Interviewer: How does a binder grip a largely helical surface where methionine and phenylalanine side chains lie beside a cluster of acids? That is the problem posed by this site on a bacterial SiaC family regulatory phosphoprotein domain-containing protein.

The target sequence is: MDRLQLPQTERSPLVDFDFDRQQLRLEGESYPEDAAAFFGPLIAALDRYLERLRAEPPASALIVDLRLAYFNSSSAKAFMNIFQRLEAAARDGIEVRVNWHYQTDDETMMEFGEDFREDFQAARFELCVFD

The starting binder, a nanobody, is: QVQLVESGGGLVQPGGSLRLSCAASGFTFSSYFMTWVRQAPGKGPEWIAVIFRRFGTLRTDSTKGRFTISRDNAKNTLYLQMTSLKPEDTALYYCAKITDSDVDDFYRGPGTQVTVSS

Predicted complex (target, then binder):
């Protein structure tokens, strides 16, 4: 599948879905004016990609990195959609690792990560602090 | 079985305030993210506020901090405090419980109508 790259904007995160390297990345602030229009194509691409992985399970992990400085409620809905798909893929035998990056002094972002982590049993969800 | 019952809506003047409540039963309330969703005539549903299990909250930009979501786990009740109401806030408001398997497949109540008109 072709690599999907979207630049960071004031209201939308950087997106880098490198499907061939099994590395997906979301970074920055997320409050797009139309969350469905922004995230819909990303989630559709993820769905197609995960079906390919189910057909030919890779030996190495799918790595997903989220480094969000801010996100609103409509973006949270999109992240929950993504997380449910990743957990389902992991239940189907795909090795999935999700890294939730938060800055040292951002207790709110850490707490969101802790809360999201409770929804993962098969996929590995890890909280990753940075300075 | 899951039950969600919203209340507190009504007719209010622009600039006014309302407090919506959602009584929950049939599930372990404290174990779930809870949301307020609104649907205006001719528009799709909008997730306007989310409250996490640890009480972290998120809102949509359209409310711009005018709405505050909160929960009382001892009373199995979700709240939405609305201030500085505008005509564009006119909608059916309902609370929702996200399912474990599909965030687009959620349980909801019948909703409570909020009408902002002079």
């Amino acid at each position: 599948m072709d690599r999907l790259q979207l630049p960071q904007t004031e209201r939308s995160p950087l997106v880098d879905f490198d499907f061939d390297r099994q590395q997906l990345r979301l970074e920055g602030e997320s409050y797009p004016e139309d969350a469905a229009a922004f995230f819909g194509p990303l989630i559709a691409a993820l769905d197609r990609y995960l079906e390919r992985l189910r057909a030919e399970p890779p030996a190495s992990a799918l790595i997903v990195d989220l480094r969000l400085a801010y996100f609103n409620s409509s973006s949270a809905k999109a992240f929950m959609n993504i997380f449910q798909r990743l957990e389902a893929a992991a239940r189907d035998g795909i090795e999935v690792r999700v890294n939730w990056h938060y800055q040292t002094d951002d207790e709110t972002m850490m707490e969101f990560g802790e809360d999201f982590r409770e929804d993962f049993q098969a996929a590995r969800f890890e909280l990753c602090v940075f300075d | 079985q899951v039950q969600l019952v919203e209340s507190g809506g009504g007719l209010v003047q622009p600039g006014g305030s309302l407090r919506l409540s959602c009584a929950a039963s049939g599930f372990t309330f404290s174990s779930y993210f809870m949301t307020w969703v609104r649907q205006a005539p001719g528009k799709g549903p909008e997730w306007i506020a989310v409250i996490f299990r640890r009480f972290g909250t998120l809102r949509t930009d359209s409310t711009k901090g005018r709405f505050t979501i909160s929960r009382d786990n001892a009373k199995n009740t979700l709240y939405l405090q609305m201030t500085s109401l505008k005509p564009e806030d006119t909608a059916l408001y309902y609370c929702a419980k996200i399912t474990d398997s599909d965030v687009d497949d959620f349980y909801r109540g019948p909703g409570t109508q909020v009408t902002v008109s002079s």

Designer: It has to cover greasy surface without stranding charged groups away from water or a partner. All the structures and binding outcomes we discuss come from computational prediction, not measurement. Residues are numbered sequentially along each chain, without an antibody numbering scheme.

Interviewer: The first round puts F33Y/F52Y/V103Y into the binder. Is that an improvement or a regression?

Designer: A large predicted regression, with no reliable placement on the target. Originally, F33 in CDR1 and F52 in CDR2 both rest against target D115 and F116, while V103 in CDR3 meets target M80 and N81. Buried hydroxyls or extra bulk could be responsible, but the three substitutions can't be separated.

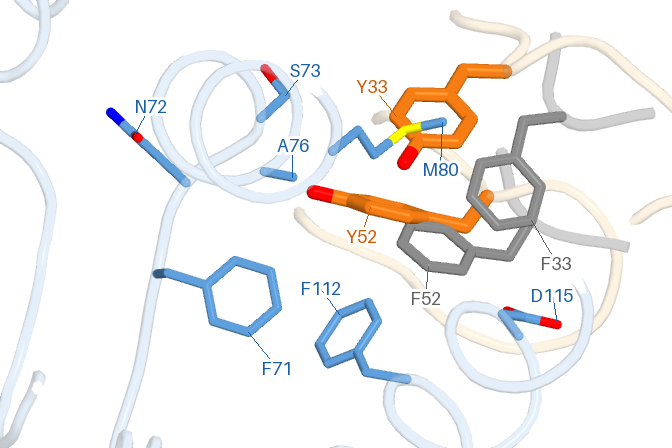
F52Y and F33Y near target F71, M80, F112 and D115, with old side chains gray, new ones orange and target residues blue. In every panel, a dashed line is a polar contact in that particular model; the discussion ignores those that don't recur across predictions.

Interviewer: Back on the starting design, is F33W/L58Q/D102R neutral for binding?

Designer: No, it's predicted to be very detrimental, and the bound arrangement is uncertain. It enlarges binder F33, makes a packing leucine in CDR2 polar, and reverses the charge of a CDR3 residue that has a backbone hydrogen bond to target Q84. Any of these might contribute.

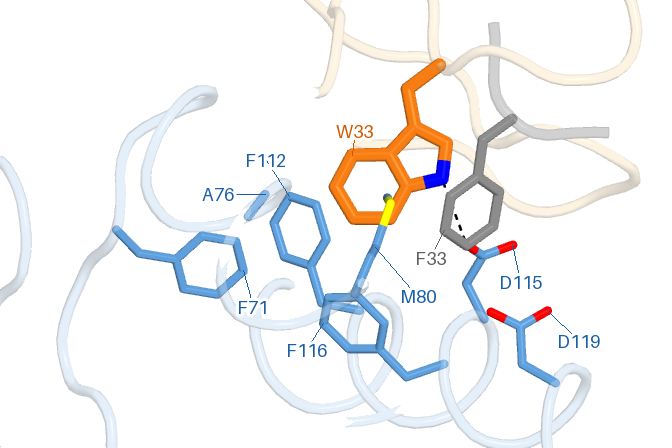
F33W beside target M80, F112, D115 and F116.

Interviewer: Which way does binding move with L58I alone?

Designer: Sharply downward in the prediction. Binder L58 nestles against target F71, N72, S73 and F112, whereas the variant has no dependable pose. Isoleucine is just as greasy but branches nearer the backbone, which suggests that shape matters here.

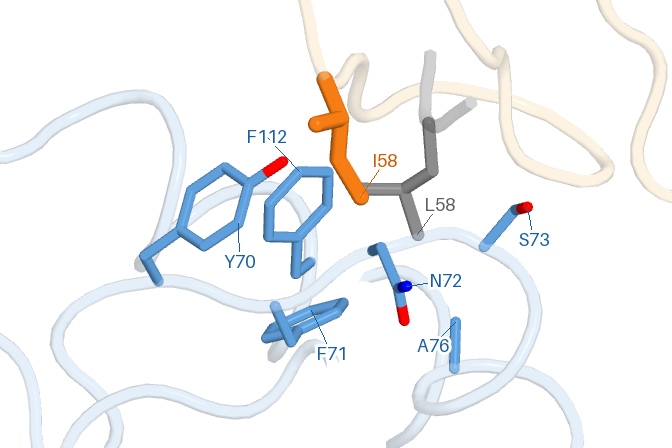
L58I among target F71, N72, S73 and F112.

Interviewer: Is G56T a step forward or back?

Designer: A long step back in modelled binding. This CDR2 glycine only grazes target F112, so its contacts hardly explain why the variant can't be placed with confidence. Perhaps the loop needs glycine's backbone freedom, or lacks room for threonine.

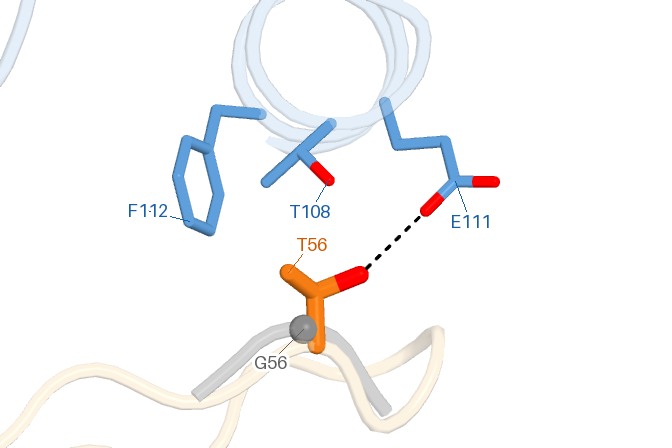
G56T near target T108, E111 and F112.

Interviewer: Is V103G a neutral change?

Designer: No, it's expected to hurt binding badly. Binder V103 covers target M80 and N81, and with glycine no convincing complex emerges. Removing the side chain probably sacrifices that packing and may also loosen CDR3.

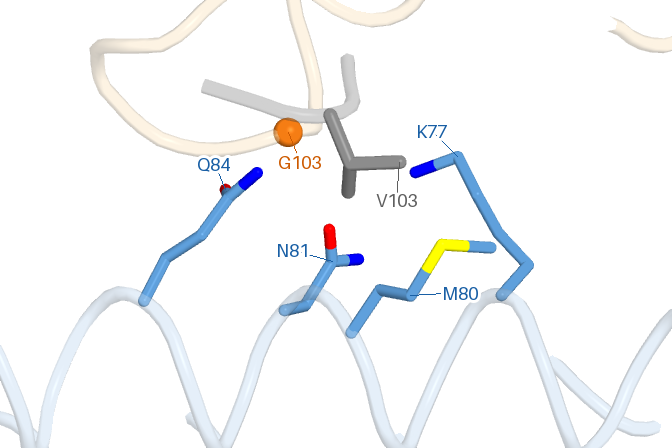
V103G beside target K77, M80, N81 and Q84.

Interviewer: What direction does binding take with D104L?

Designer: Steeply downward, as computed, so the starting design stands. D104 in CDR3 forms a salt bridge with target K77, which leucine cannot do. That loss is a plausible cause, though the variant's pose is too uncertain to confirm it.

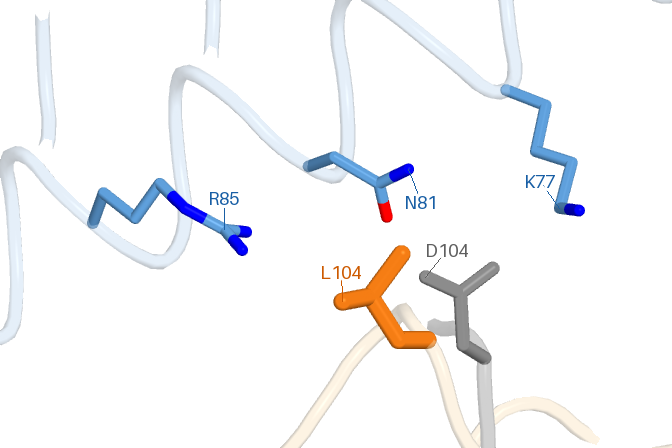
D104L near target K77, N81 and R85.

Interviewer: Is S101L an improvement or a regression?

Designer: A large predicted improvement, and it becomes the best design so far. Serine at this CDR3 position only brushes target Q84, while leucine lies against target M80, F83, F116 and D119. The loop's other contacts shift: binder D102 gains packing against target Q84, binder T99 and V103 lose their backbone hydrogen bonds to it, and binder I98 eases off target M80. Burying the largely hydrophobic patch apparently outweighs those losses.

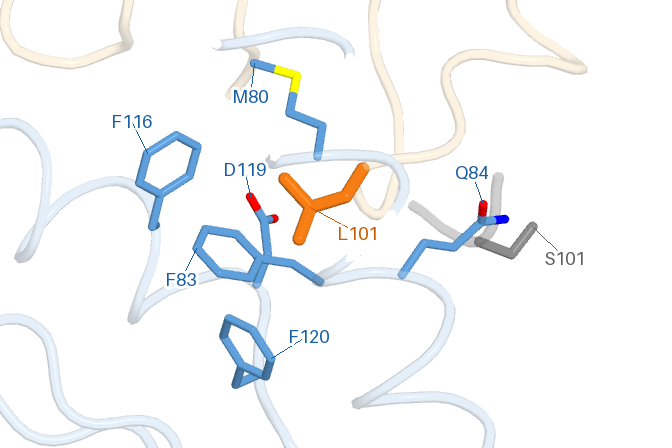
S101L with target M80, F83, F116 and D119, the old binder overlaid on the new pose.

Interviewer: With L101 carried forward, is F33Y/R53I/I98T neutral?

Designer: No, predicted binding is far worse, with no trustworthy pose. R53 in CDR2 pairs with the target's acidic cluster of D115, E118 and D119, so removing its charge is a natural suspect. But binder F33 also acquires a hydroxyl and I98 turns polar, so the blame can't be assigned.

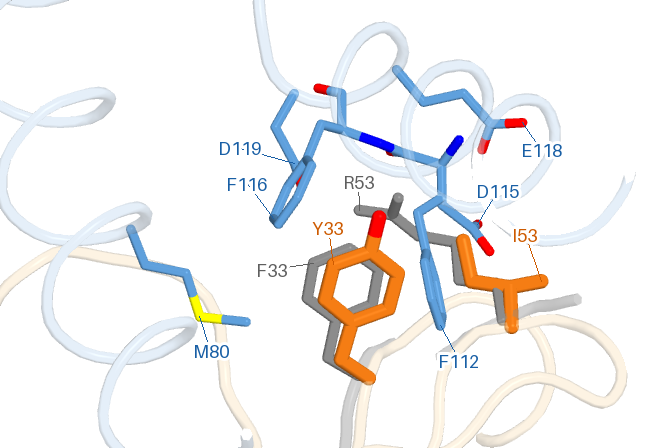
F33Y and R53I near target M80, D115, E118 and D119, the variant overlaid on the earlier design's pose.

Interviewer: Does F52W send binding up or down?

Designer: Far down, by the prediction. Binder F52 fits against target F112, D115 and F116, and the tryptophan variant finds no clear position. The larger double ring may simply not fit there.

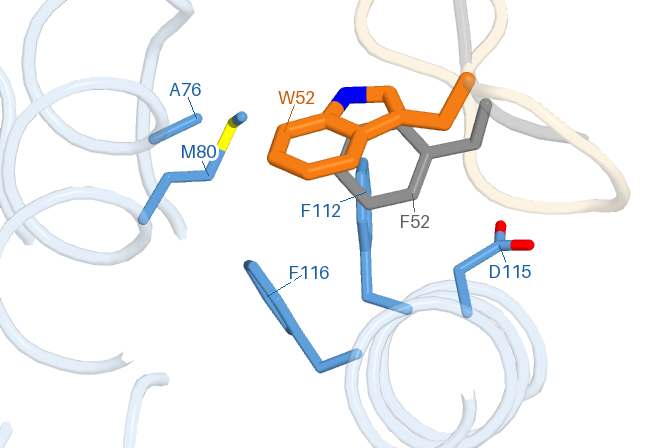
F52W among target M80, F112, D115 and F116.

Interviewer: Does F29I improve on the best design so far, or fall behind?

Designer: It improves predicted binding and is kept. Neither residue at this CDR1 position makes lasting contact with the target, and binder R54 actually loses a salt bridge to target E114. The contacts don't explain the gain, although an effect on the loop's internal packing is possible.

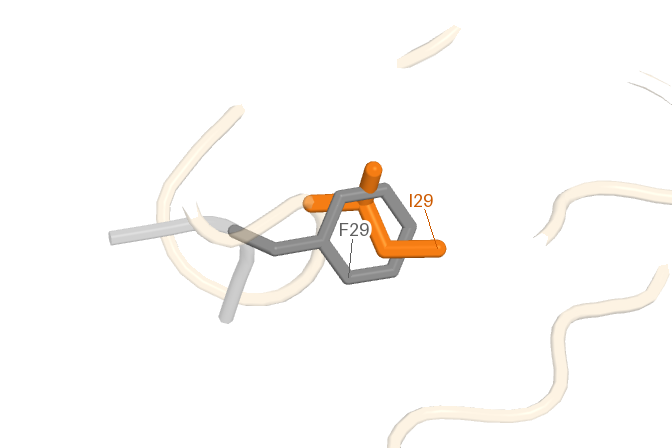
F29I, with no target residue close enough to draw.

Interviewer: On that F29I/S101L design, is D100I neutral?

Designer: Yes, about neutral in the model, so it isn't kept. D100 in CDR3 sits near target D119, a like charge. Isoleucine instead makes a backbone hydrogen bond to that residue and packs against it and target M80, F83, Q84, F116 and F120. However, binder L101 loses its hold on target M80 and F83. The two neighbours seem to compete for one patch.

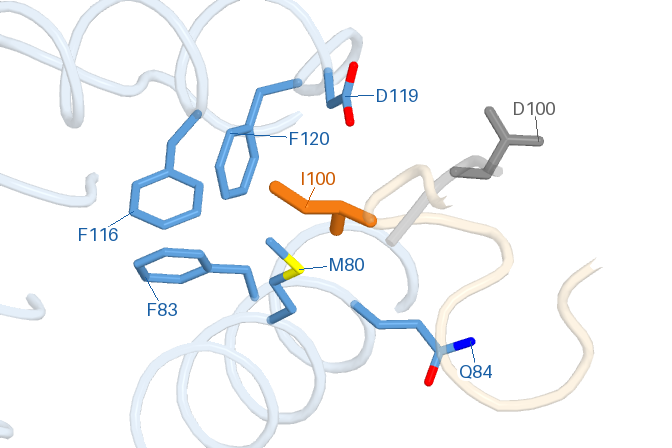
D100I beside target M80, F83, F116, D119 and F120.

Interviewer: Where does F52S/I98L/D102N take binding?

Designer: Well downward, according to the prediction. Binder S52 still touches target F112 and hydrogen bonds to target D115, but no longer reaches target F116. Binder position 98 remains marginal, and N102 gains a hydrogen bond to target Q84. Losing the aromatic ring is the likeliest cost, though this round doesn't isolate it.

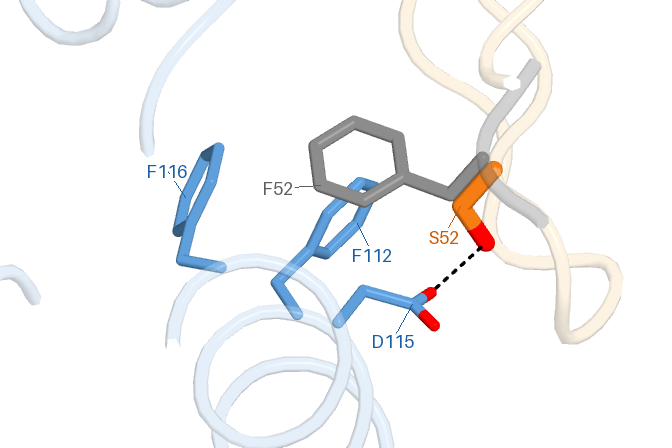
F52S with target F112, D115 and F116.

Interviewer: Is R59K/V103I/D104S a gain or a setback?

Designer: A predicted setback. Binder position 59 keeps its backbone hydrogen bond with target S73, and I103 covers target K77, M80 and N81 as valine does. Binder D104, by now only skimming target N81 and R85, gives way to a serine with no stable contact. Such small differences leave the decline unexplained.

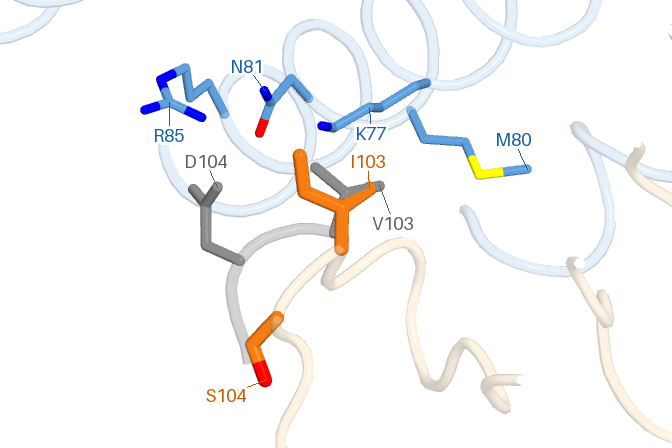
V103I and D104S near target K77, M80, N81 and R85.

Interviewer: Is the reversion L101S neutral?

Designer: No, it's strongly detrimental to computed binding. In the best design so far, the leucine contacts target M80, F83, Q84 and D119, while serine scarcely reaches Q84. Binder V103 regains its hydrogen bond to target Q84, and binder D104 its salt bridge with target K77, but these apparently can't replace the hydrophobic cover.

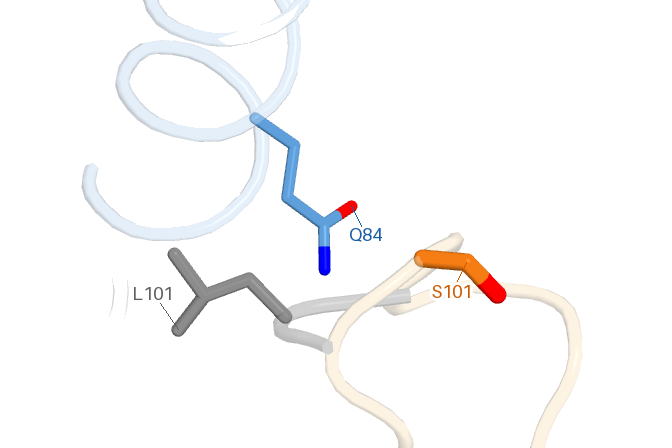
L101S near target Q84, the old binder overlaid on the new pose.

Interviewer: And which direction for L101D?

Designer: Sharply downward in the model, so leucine stays. Aspartate also just skims target Q84, even as binder T99, D100 and V103 gain backbone hydrogen bonds to that residue. Both serine and aspartate give up the greasy patch, which points to lost packing as the shared cause.

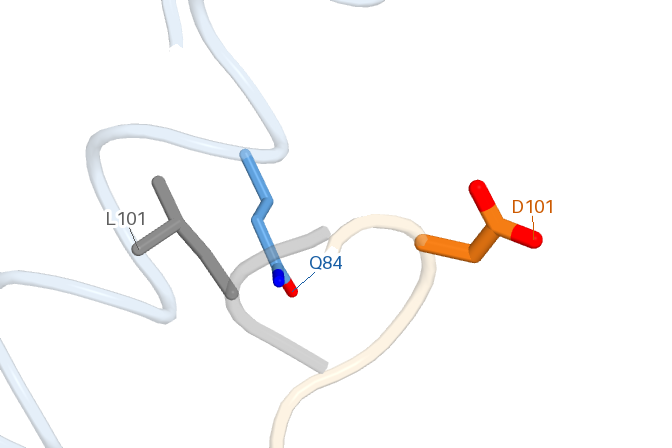
L101D near target Q84, the old binder overlaid on the new pose.

Interviewer: Is F33Q an improvement or a regression?

Designer: Neither; predicted binding is on par, and phenylalanine stays. Glutamine keeps the contact with target M80, loses that with target F116, and hydrogen bonds to target D115 and D119. Binder F52 also picks up target M80. At this border between greasy and acidic surface, polar bonds seem able to stand in for ring packing.

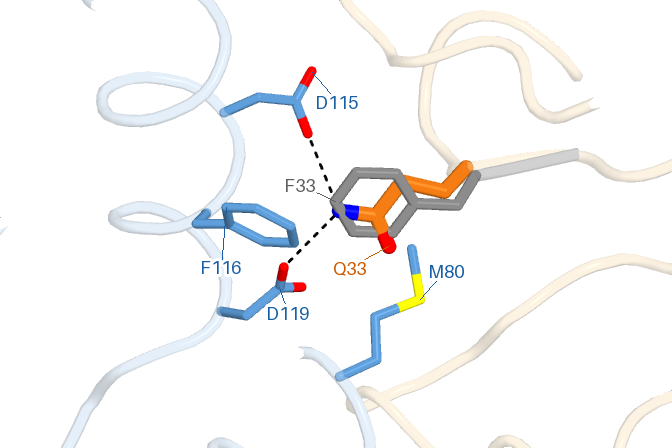
F33Q among target M80, D115, F116 and D119.

Interviewer: Is F55G/D100I/L101S neutral as far as binding goes?

Designer: No, it's predicted to be beneficial, and all three are carried forward. Binder I100 takes over target M80, F83, Q84 and D119, also reaching F116, while binder S101 hardly touches anything. The like-charge pairing with target D119 gives way to a backbone hydrogen bond. Binder R54 gains salt bridges to target E114 and D115, as binder R53 loses its bridge to the latter.

D100I alone is level and L101S alone is much worse, so I infer that the patch needs one hydrophobic side chain, from either position. Binder position 55 in CDR2 has no persistent contact before or after, but F55G is never tried alone and could contribute.

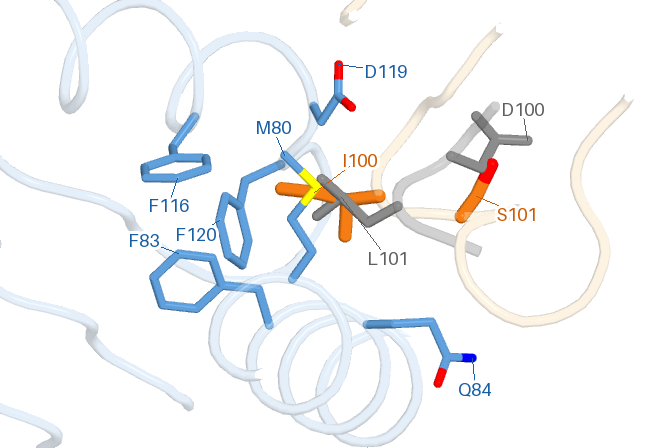
D100I and L101S with target M80, F83, Q84, F116 and D119.

Interviewer: From there, which way does F52I move binding?

Designer: Downward, as predicted, so it's dropped. The ring contacts target F71, F112, D115 and F116; isoleucine adds target E111 but loses F71 and F116. Binder F33 also slips off target D115 and F116, suggesting that F52 supports its neighbour's packing as well as its own.

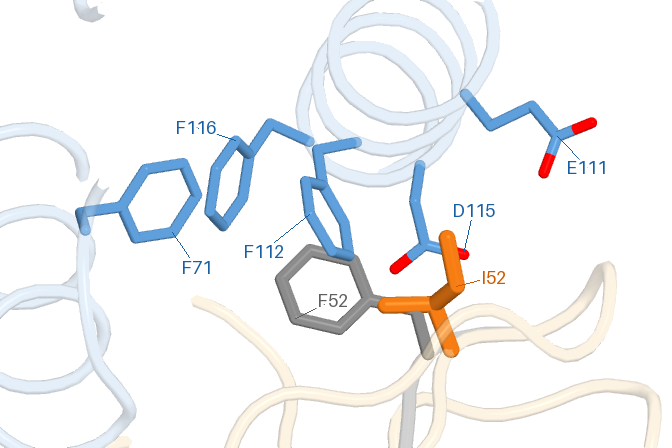
F52I near target F71, E111, F112, D115 and F116.

Interviewer: Which design ranks best overall?

Designer: The one carrying F29I/F55G/D100I, with position 101 back at serine. Its predicted binding is far better than the start's, and its interface is modelled with confidence.

Its sequence is: QVQLVESGGGLVQPGGSLRLSCAASGFTISSYFMTWVRQAPGKGPEWIAVIFRRGGTLRTDSTKGRFTISRDNAKNTLYLQMTSLKPEDTALYYCAKITISDVDDFYRGPGTQVTVSS

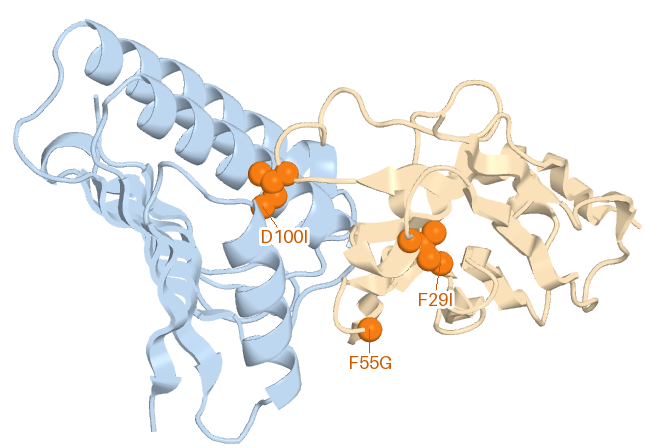
The whole final complex, with the target pale blue, the binder pale orange and side chains that differ from the start as orange spheres.

Interviewer: So what does this target want from a binder?

Designer: The predictions favor one branched hydrophobic side chain in CDR3, I100 or L101, on the target patch around M80 and F83. They favor phenylalanine at binder position 52 against target F112 and F116, leucine at 58 against the target's F71 and N72 loop, and valine at 103 over target M80 and N81. Binder position 33 accepts phenylalanine or glutamine.

Around that core, the best model has binder R53 and R54 meeting the acidic helix, binder D104 pairing with target R85, and binder W47, R59 and T60 holding target S73 through backbone hydrogen bonds. The predictions argue against resizing binder F52, changing the branching of L58, putting threonine at 56, stripping the side chain from 103, making 104 greasy, or leaving both 100 and 101 polar.